Designing a minibinder for a Roadblock/LAMTOR2 domain

A binder at this site faces a mixed surface, where aromatic and aliphatic side chains lie among charged groups and exposed backbone. It has to shield nonpolar atoms from water without leaving polar ones short of partners. The target is a Roadblock/LAMTOR2 domain-containing protein from Nitrososphaerota incertae sedis, and the binder is a helical protein of 77 residues.

Target sequence: MESEKYHKIYETIQNIDSKIRFITIIDYEGRLLFGGQKEGVSNYLKPDHQKESLRHAMDAWKLRDKFSNYIGKGKYAVVEYEKIKRISIPFEENKMIYLTTEVDADHQSIVNSILKLVE

Starting binder: MTPEERRERNLRMLARMAQEARERGVDLDEDEVQRIRESIEDGQPKIAAFQARGLANFYEGTAEARFYRRLYERLRQ

The predicted pose of the binder on its target:
């Protein structure tokens, strides 16, 4: 029951912090497996650009993962823009939890909570 | 209506709605539709409805959003 597992993870993450905007689980191709925009929160990116953004998040992770043999497994990435933060956390072998937050969110607290959830 | 009858009804409804949308030229992402179908097949119509609502919000302002919003409403019946 992958969808039931993903739904439980999604709901748990959504309840971590009110400043989370967007939560997805994506596969190794950057395709959306579960989740999306939080109800009542507008998208800054149109759907085509958002899908490109998800693919780019996974592609960037793959590039960083090349250094894992030297400095250990990557744990998370945070990229701050003027309007939002983009957060990537590896999930299972070939998946990622990808989320966005308001720029003033406490991303470290959010990341720590998610890392405990997926350990 | 039994859970099995409801599941079969929802599967037929999804297939018909998706076919009609494609005939109107709505560019549905077939992997996303398939994941909703899988939730229905697993006996999880509330999860399927949640997925549809999430996609409606993702596609806000497009023809895809109308499809997913309607699907959400139908899955809740």
């Amino acid at each position: 029951m992958e969808s039931e597992k993903y739904h439980k993870i999604y709901e748990t993450i959504q309840n971590i912090d009110s400043k989370i905007r967007f939560i997805t689980i994506i596969d190794y191709e950057g395709r959306l497996l579960f989740g999306g925009q939080k109800e009542g929160v507008s998208n800054y990116l149109k759907p085509d650009h958002q899908k490109e953004s998800l693919r780019h998040a996974m592609d960037a992770w793959k590039l960083r993962d090349k250094f894992s043999n030297y400095i250990g497994k990557g744990k998370y990435a945070v990229v701050e823009y003027e309007k939002i933060k983009r957060i990537s956390i590896p999930f299972e072998e070939n998946k990622m939890i990808y989320l966005t937050t308001e720029v003033d969110a406490d991303h470290q607290s959010i990341v720590n909570s998610i890392l405990k959830l997926v350990e | 209506m039994t859970p099995e009858e409801r599941r079969e009804r929802n599967l037929r409804m999804l297939a018909r709605m998706a076919q009609e949308a494609r005939e109107r030229g709505v560019d549905l992402d077939e992997d996303e539709v398939q994941r909703i179908r899988e939730s229905i097949e697993d006996g999880q119509p509330k999860i399927a409805a949640f997925q549809a609502r999430g996609l409606a919000n993702f596609y806000e302002g497009t023809a895809e959003a109308r499809f997913y919003r309607r699907l959400y409403e139908r899955l809740r019946q």

Every structure and binding effect described here is inferred by computation, not observed in an experiment. Each variant is made from and compared with the reference, meaning the best design so far.

What does Glu32→Arg do in the binder's second helix?

Result: The variant is predicted to bind worse and is dropped. Glu32 forms a salt bridge with target Lys51, whereas the arginine variant cannot be placed reliably on the target. Setting a positive charge beside a lysine probably turns attraction into repulsion.

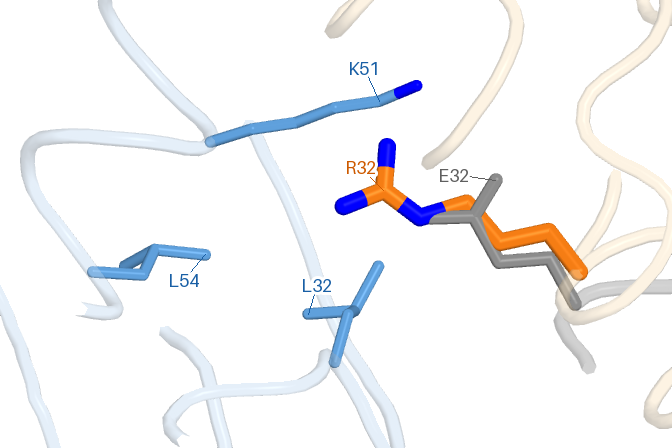
Glu32→Arg is shown with the old side chain in gray, the new one in orange, and target Leu32, Lys51 and Leu54 in blue. Only one of the repeated predictions is pictured each time, with dashes for its possible hydrogen bonds; some don't hold up in repeat predictions, and the text doesn't count them.

How does Phe50→Ser fare in the third helix?

Result: The change is predicted to be tolerated, with no clear gain, so the reference stands. Phenylalanine rests against target His7 and Phe34, while serine reaches only His7. The contacts do not explain why losing the ring costs so little.

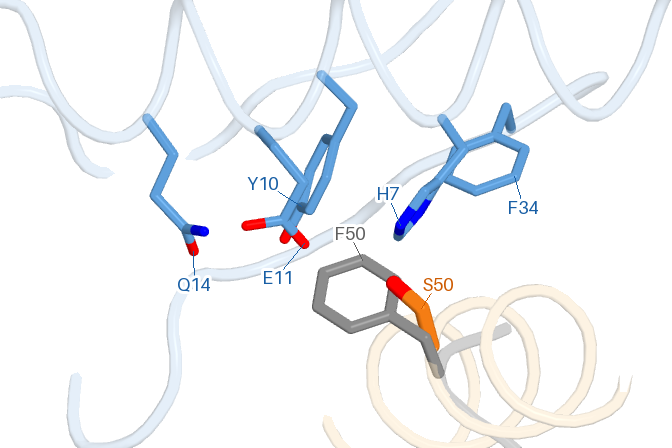
Phe50→Ser is shown near target His7, Tyr10 and Phe34.

What follows from Ala65→Gly in the fourth helix?

Result: The calculation rates it about level with the reference, and alanine stays. Neither residue holds a lasting contact with the target. A salt bridge appears between binder Arg69 and target Glu39, without evident net benefit.

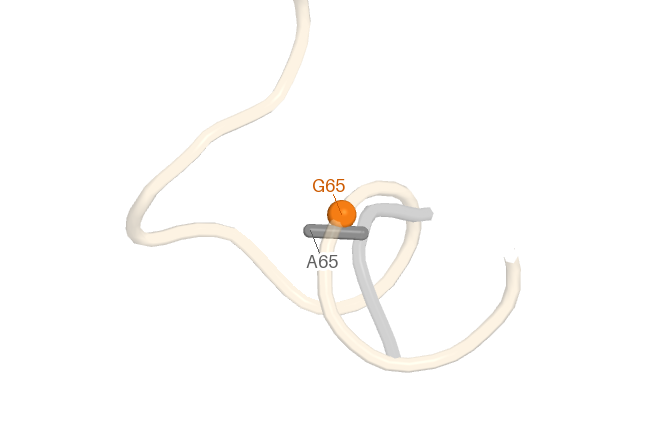
Ala65→Gly is shown with no target residue near enough to draw.

What happens when Asp29→Trp, in a loop, is paired with Asp42→Trp in the second helix?

Result: The pair is expected to reduce affinity and is discarded. In the reference, Asp29 makes a salt bridge with target Lys51 and Asp42 lies against target Met1. With the tryptophans, no dependable bound arrangement emerges. Lost charge or added bulk could be responsible, and neither change can be singled out.

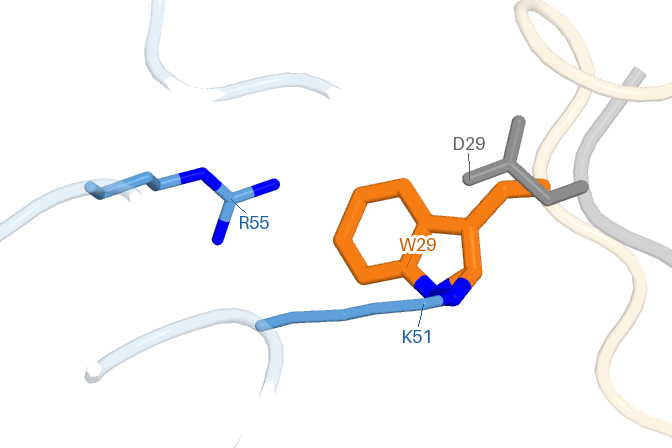
Asp29→Trp is shown with target Lys51 and Arg55.

How do Phe50→Leu and Phe58→Leu act together in the third helix?

Result: They are disfavored by the calculation, and both phenylalanines stay. Binder Phe50 ordinarily touches target His7 and Phe34, while Phe58 nestles among target Phe22, Leu32, Pro47, Gln50 and Lys51. The variant's placement is uncertain. Since serine is tolerated at position 50, shrinking Phe58 is the likelier cause, though that change is not tested alone.

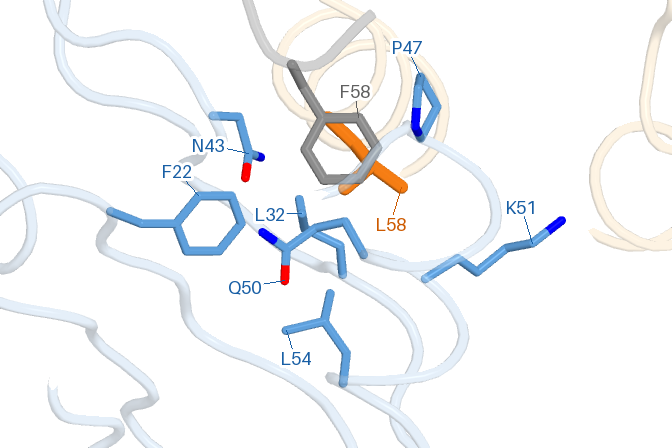
Phe58→Leu is shown among target Phe22, Leu32, Pro47, Gln50 and Lys51.

What comes of Gln44→Leu, in a loop, together with Glu64→Ala in the fourth helix?

Result: This variant is predicted to bind better and becomes the reference. Gln44 hydrogen-bonds to target Glu4, and leucine instead packs against that residue, plausibly along its carbon atoms. Position 64 has no steady contact before or after, while binder Asn57 gains a contact with target Gln37. The leucine offers the more direct explanation, but the gain belongs to the pair.

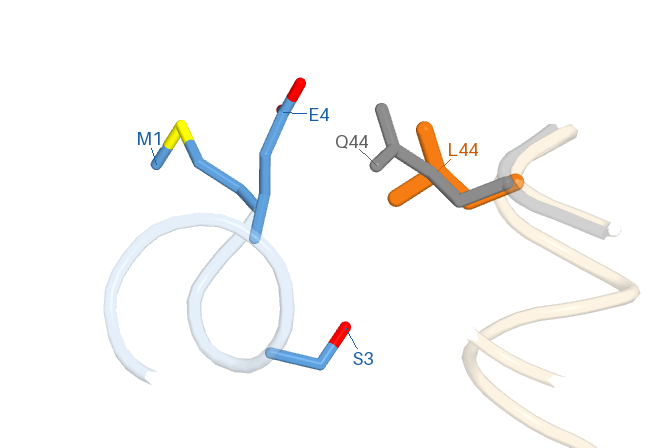
Gln44→Leu is shown beside target Met1, Ser3 and Glu4.

What is the effect of Asp31→Val in the second helix?

Result: The variant is inferior by the score and is set aside. Both side chains only graze target Arg31. Elsewhere, binder Arg53 gains a salt bridge with target Glu39, but binder Asn57 loses its contacts with target Gln37 and Asn43. Those losses, or the removal of a negative charge near the arginine, may account for the outcome.

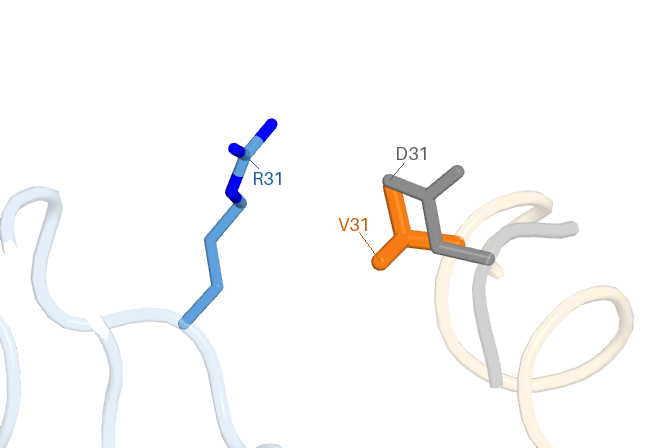
Asp31→Val is shown next to target Arg31.

How does the design respond to Tyr59→Val in the third helix?

Result: It is predicted to bind far worse, so tyrosine is retained. Tyr59 lies against target Pro47 and Lys51 and also hydrogen-bonds to that lysine. Valine is short and has no hydroxyl, so it can probably fill neither role, and the variant has no convincing bound position.

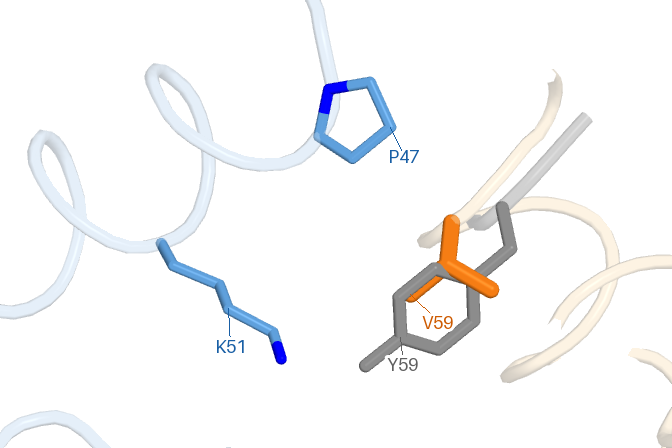
Tyr59→Val is shown with target Pro47 and Lys51.

What does Ser39→Thr do in the second helix?

Result: The change is predicted to be advantageous and joins the reference. Threonine preserves the hydrogen bond to target Ser3 and adds packing against the same residue, while binder Ile47 now reaches target Phe34. The extra methyl group appears to improve the fit at no cost to the hydroxyl's role.

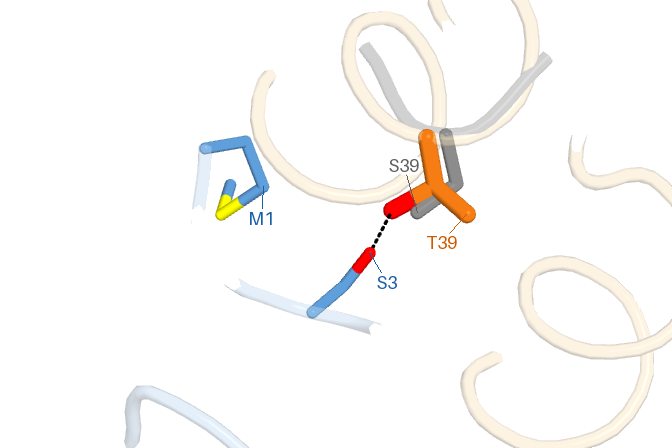
Ser39→Thr is shown near target Met1 and Ser3.

What about Asn57→Gln in the third helix?

Result: The calculation disfavors it, and asparagine stays. In the current reference, Asn57 touches target Gln37 and hydrogen-bonds to its backbone, as well as to target Glu39. Glutamine keeps only the bond from its own backbone to target Asn43. The added methylene probably carries the amide out of register with its partners.

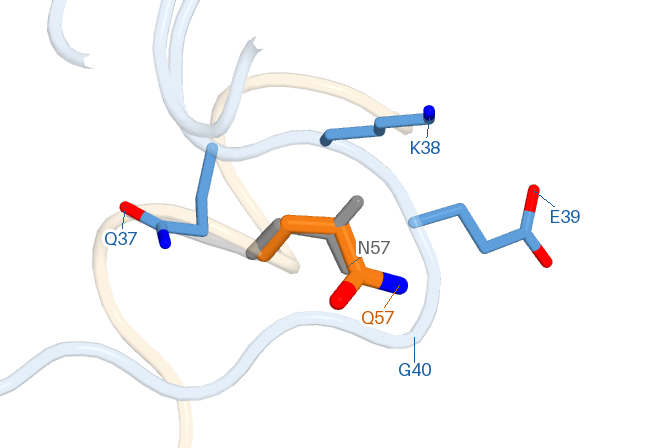
Asn57→Gln is shown along target Gln37, Lys38, Glu39 and Gly40.

How does Thr62→Trp fare in the loop after the third helix?

Result: It is predicted to be severely damaging and is rejected. Threonine merely brushes target Pro47, whereas tryptophan presses against both Lys46 and Pro47. However, binder Asn57 loses its hydrogen bonds to target Glu39 and Asn43, and binder Tyr59 stops packing against target Lys51. The large ring seems to make its contacts by displacing more useful ones.

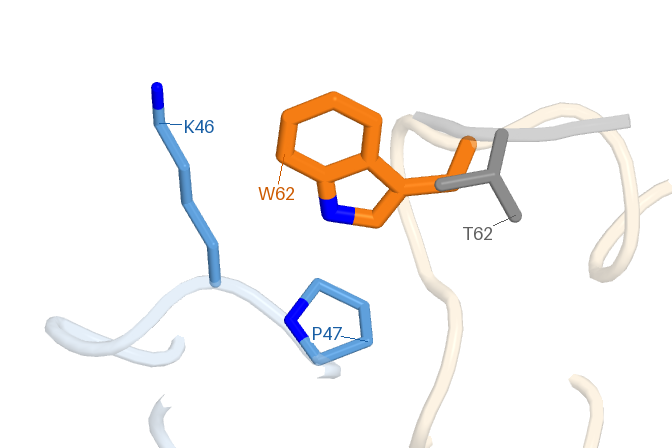
Thr62→Trp is shown beside target Lys46 and Pro47.

What happens with Arg35→Val in the second helix?

Result: The change is expected to reduce affinity and is not kept. Arg35 sits near the like charge of target Arg31, but it hydrogen-bonds to the backbone of target Leu32 and leans on Leu33. Valine contacts Arg31 and Leu33 without that bond. Binder Glu38 replaces Asp31 as the salt-bridge partner of Arg31, binder Gln51 bonds to the Leu33 backbone, and binder Asn57 loses bonds to target Gln37 and Asn43. The lost hydrogen bonds may outweigh any relief from repulsion.

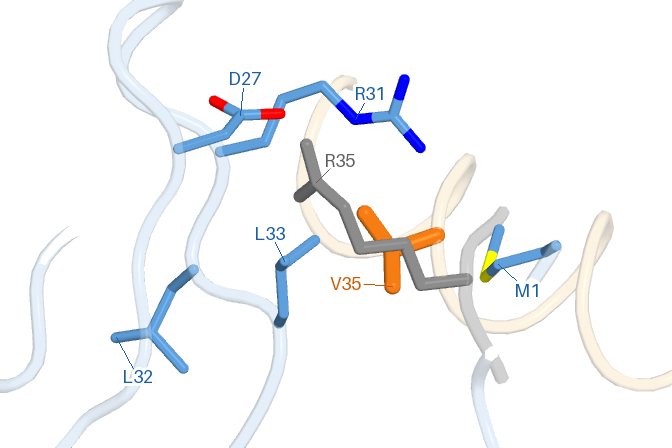
Arg35→Val is shown with target Arg31, Leu32 and Leu33.

What is the effect of Leu44→Phe in the loop before the third helix?

Result: The variant is inferior by the score, so leucine remains. Either side chain packs against target Glu4, but with phenylalanine, binder Asn57 loses its hydrogen bond and packing with target Gln37. The larger, stiffer ring may shift how the binder sits.

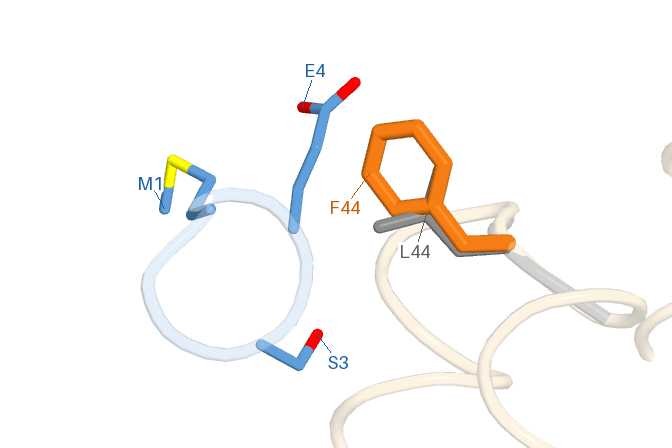
Leu44→Phe is shown near target Met1, Ser3 and Glu4.

What follows from Glu60→Asp, just past the third helix?

Result: This design is predicted to bind worse and is dropped. Glutamate makes glancing contact with target Asn43, while aspartate holds no steady contact, and the backbone of binder Asn57 loses its bond to Asn43. The charge is unchanged, which suggests that reach or loop shape matters here.

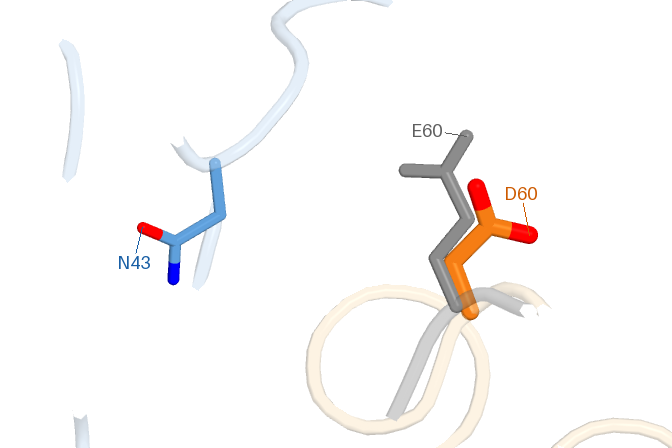
Glu60→Asp is shown next to target Asn43.

How does the design respond to Thr39→Leu in the second helix?

Result: The change is predicted to be damaging, and threonine is retained. Leucine cannot form threonine's side-chain hydrogen bond to target Ser3 and scarcely meets that residue. Binder Ile47 also loses contact with Ser3, although binder Gln51 gains a bond to the backbone of target Gly35. Taken with the serine comparison, this points to a need for a compact side chain bearing a hydroxyl.

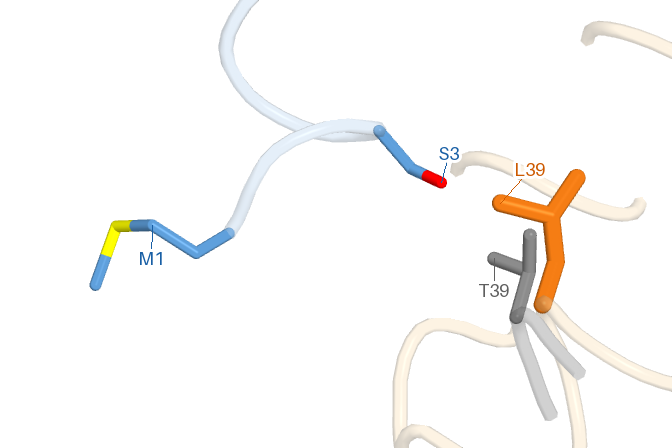
Thr39→Leu is shown beside target Met1 and Ser3.

What does Gly54→Leu do in the third helix?

Result: It is expected to enhance affinity, and the variant becomes the reference. Glycine only skims target Gly35, Gly36 and Gln37, whereas leucine settles against target Tyr10, Phe34 and Gly35. Binder Ile47 gives up its contact with Phe34, and binder Asn57 its hold on Gln37. Covering the aromatic patch apparently more than compensates, and leucine may also steady the helix.

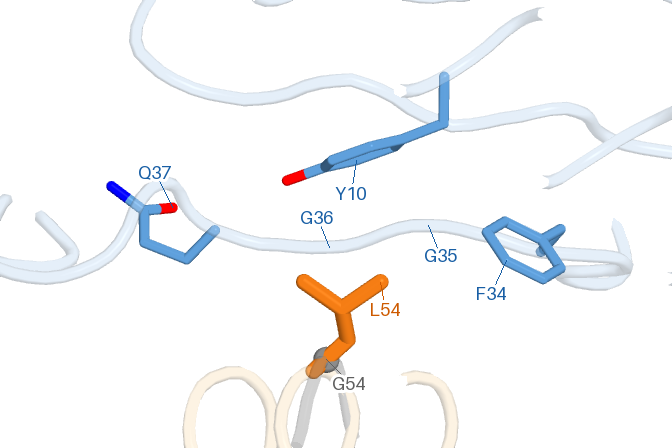
Gly54→Leu is shown among target Tyr10, Phe34, Gly35, Gly36 and Gln37.

Which design comes out best overall?

It carries Ser39→Thr, Gln44→Leu, Gly54→Leu and Glu64→Ala. It is predicted to bind far better than the starting binder, and its interface is modelled with confidence.

Final binder: MTPEERRERNLRMLARMAQEARERGVDLDEDEVQRIRETIEDGLPKIAAFQARLLANFYEGTAAARFYRRLYERLRQ

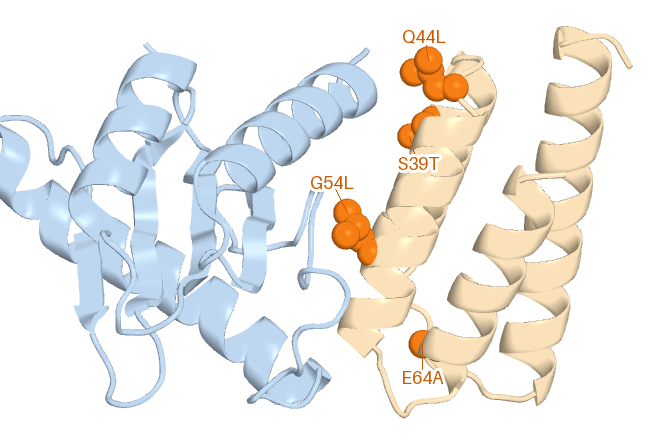
The whole final complex is shown with the target in pale blue, the binder in pale orange, and side chains that differ from the start as orange spheres.

What does this target want from a binder?

The predictions favor a nonpolar face on the binder's third helix, with Leu54 over target Tyr10 and Phe34, and aromatic Phe58 and Tyr59 around target Pro47 and Lys51. Binder position 50 is more forgiving. Near the target's N-terminus, they favor threonine at binder position 39, for both hydrogen bonding and packing, and leucine over phenylalanine at 44.

Around that face, they favor polar groups of suitable charge and length: acidic binder Glu32, and possibly Asp29, facing target Lys51; Asp31 near target Arg31; Arg35 reaching the backbone of target Leu32; and Asn57 and Glu60 beside the target loop bearing Glu39 and Asn43. They argue against a positive charge at binder position 32, valine at 31, 35 or 59, and tryptophan at 62, where the added contact comes with the loss of hydrogen bonds elsewhere.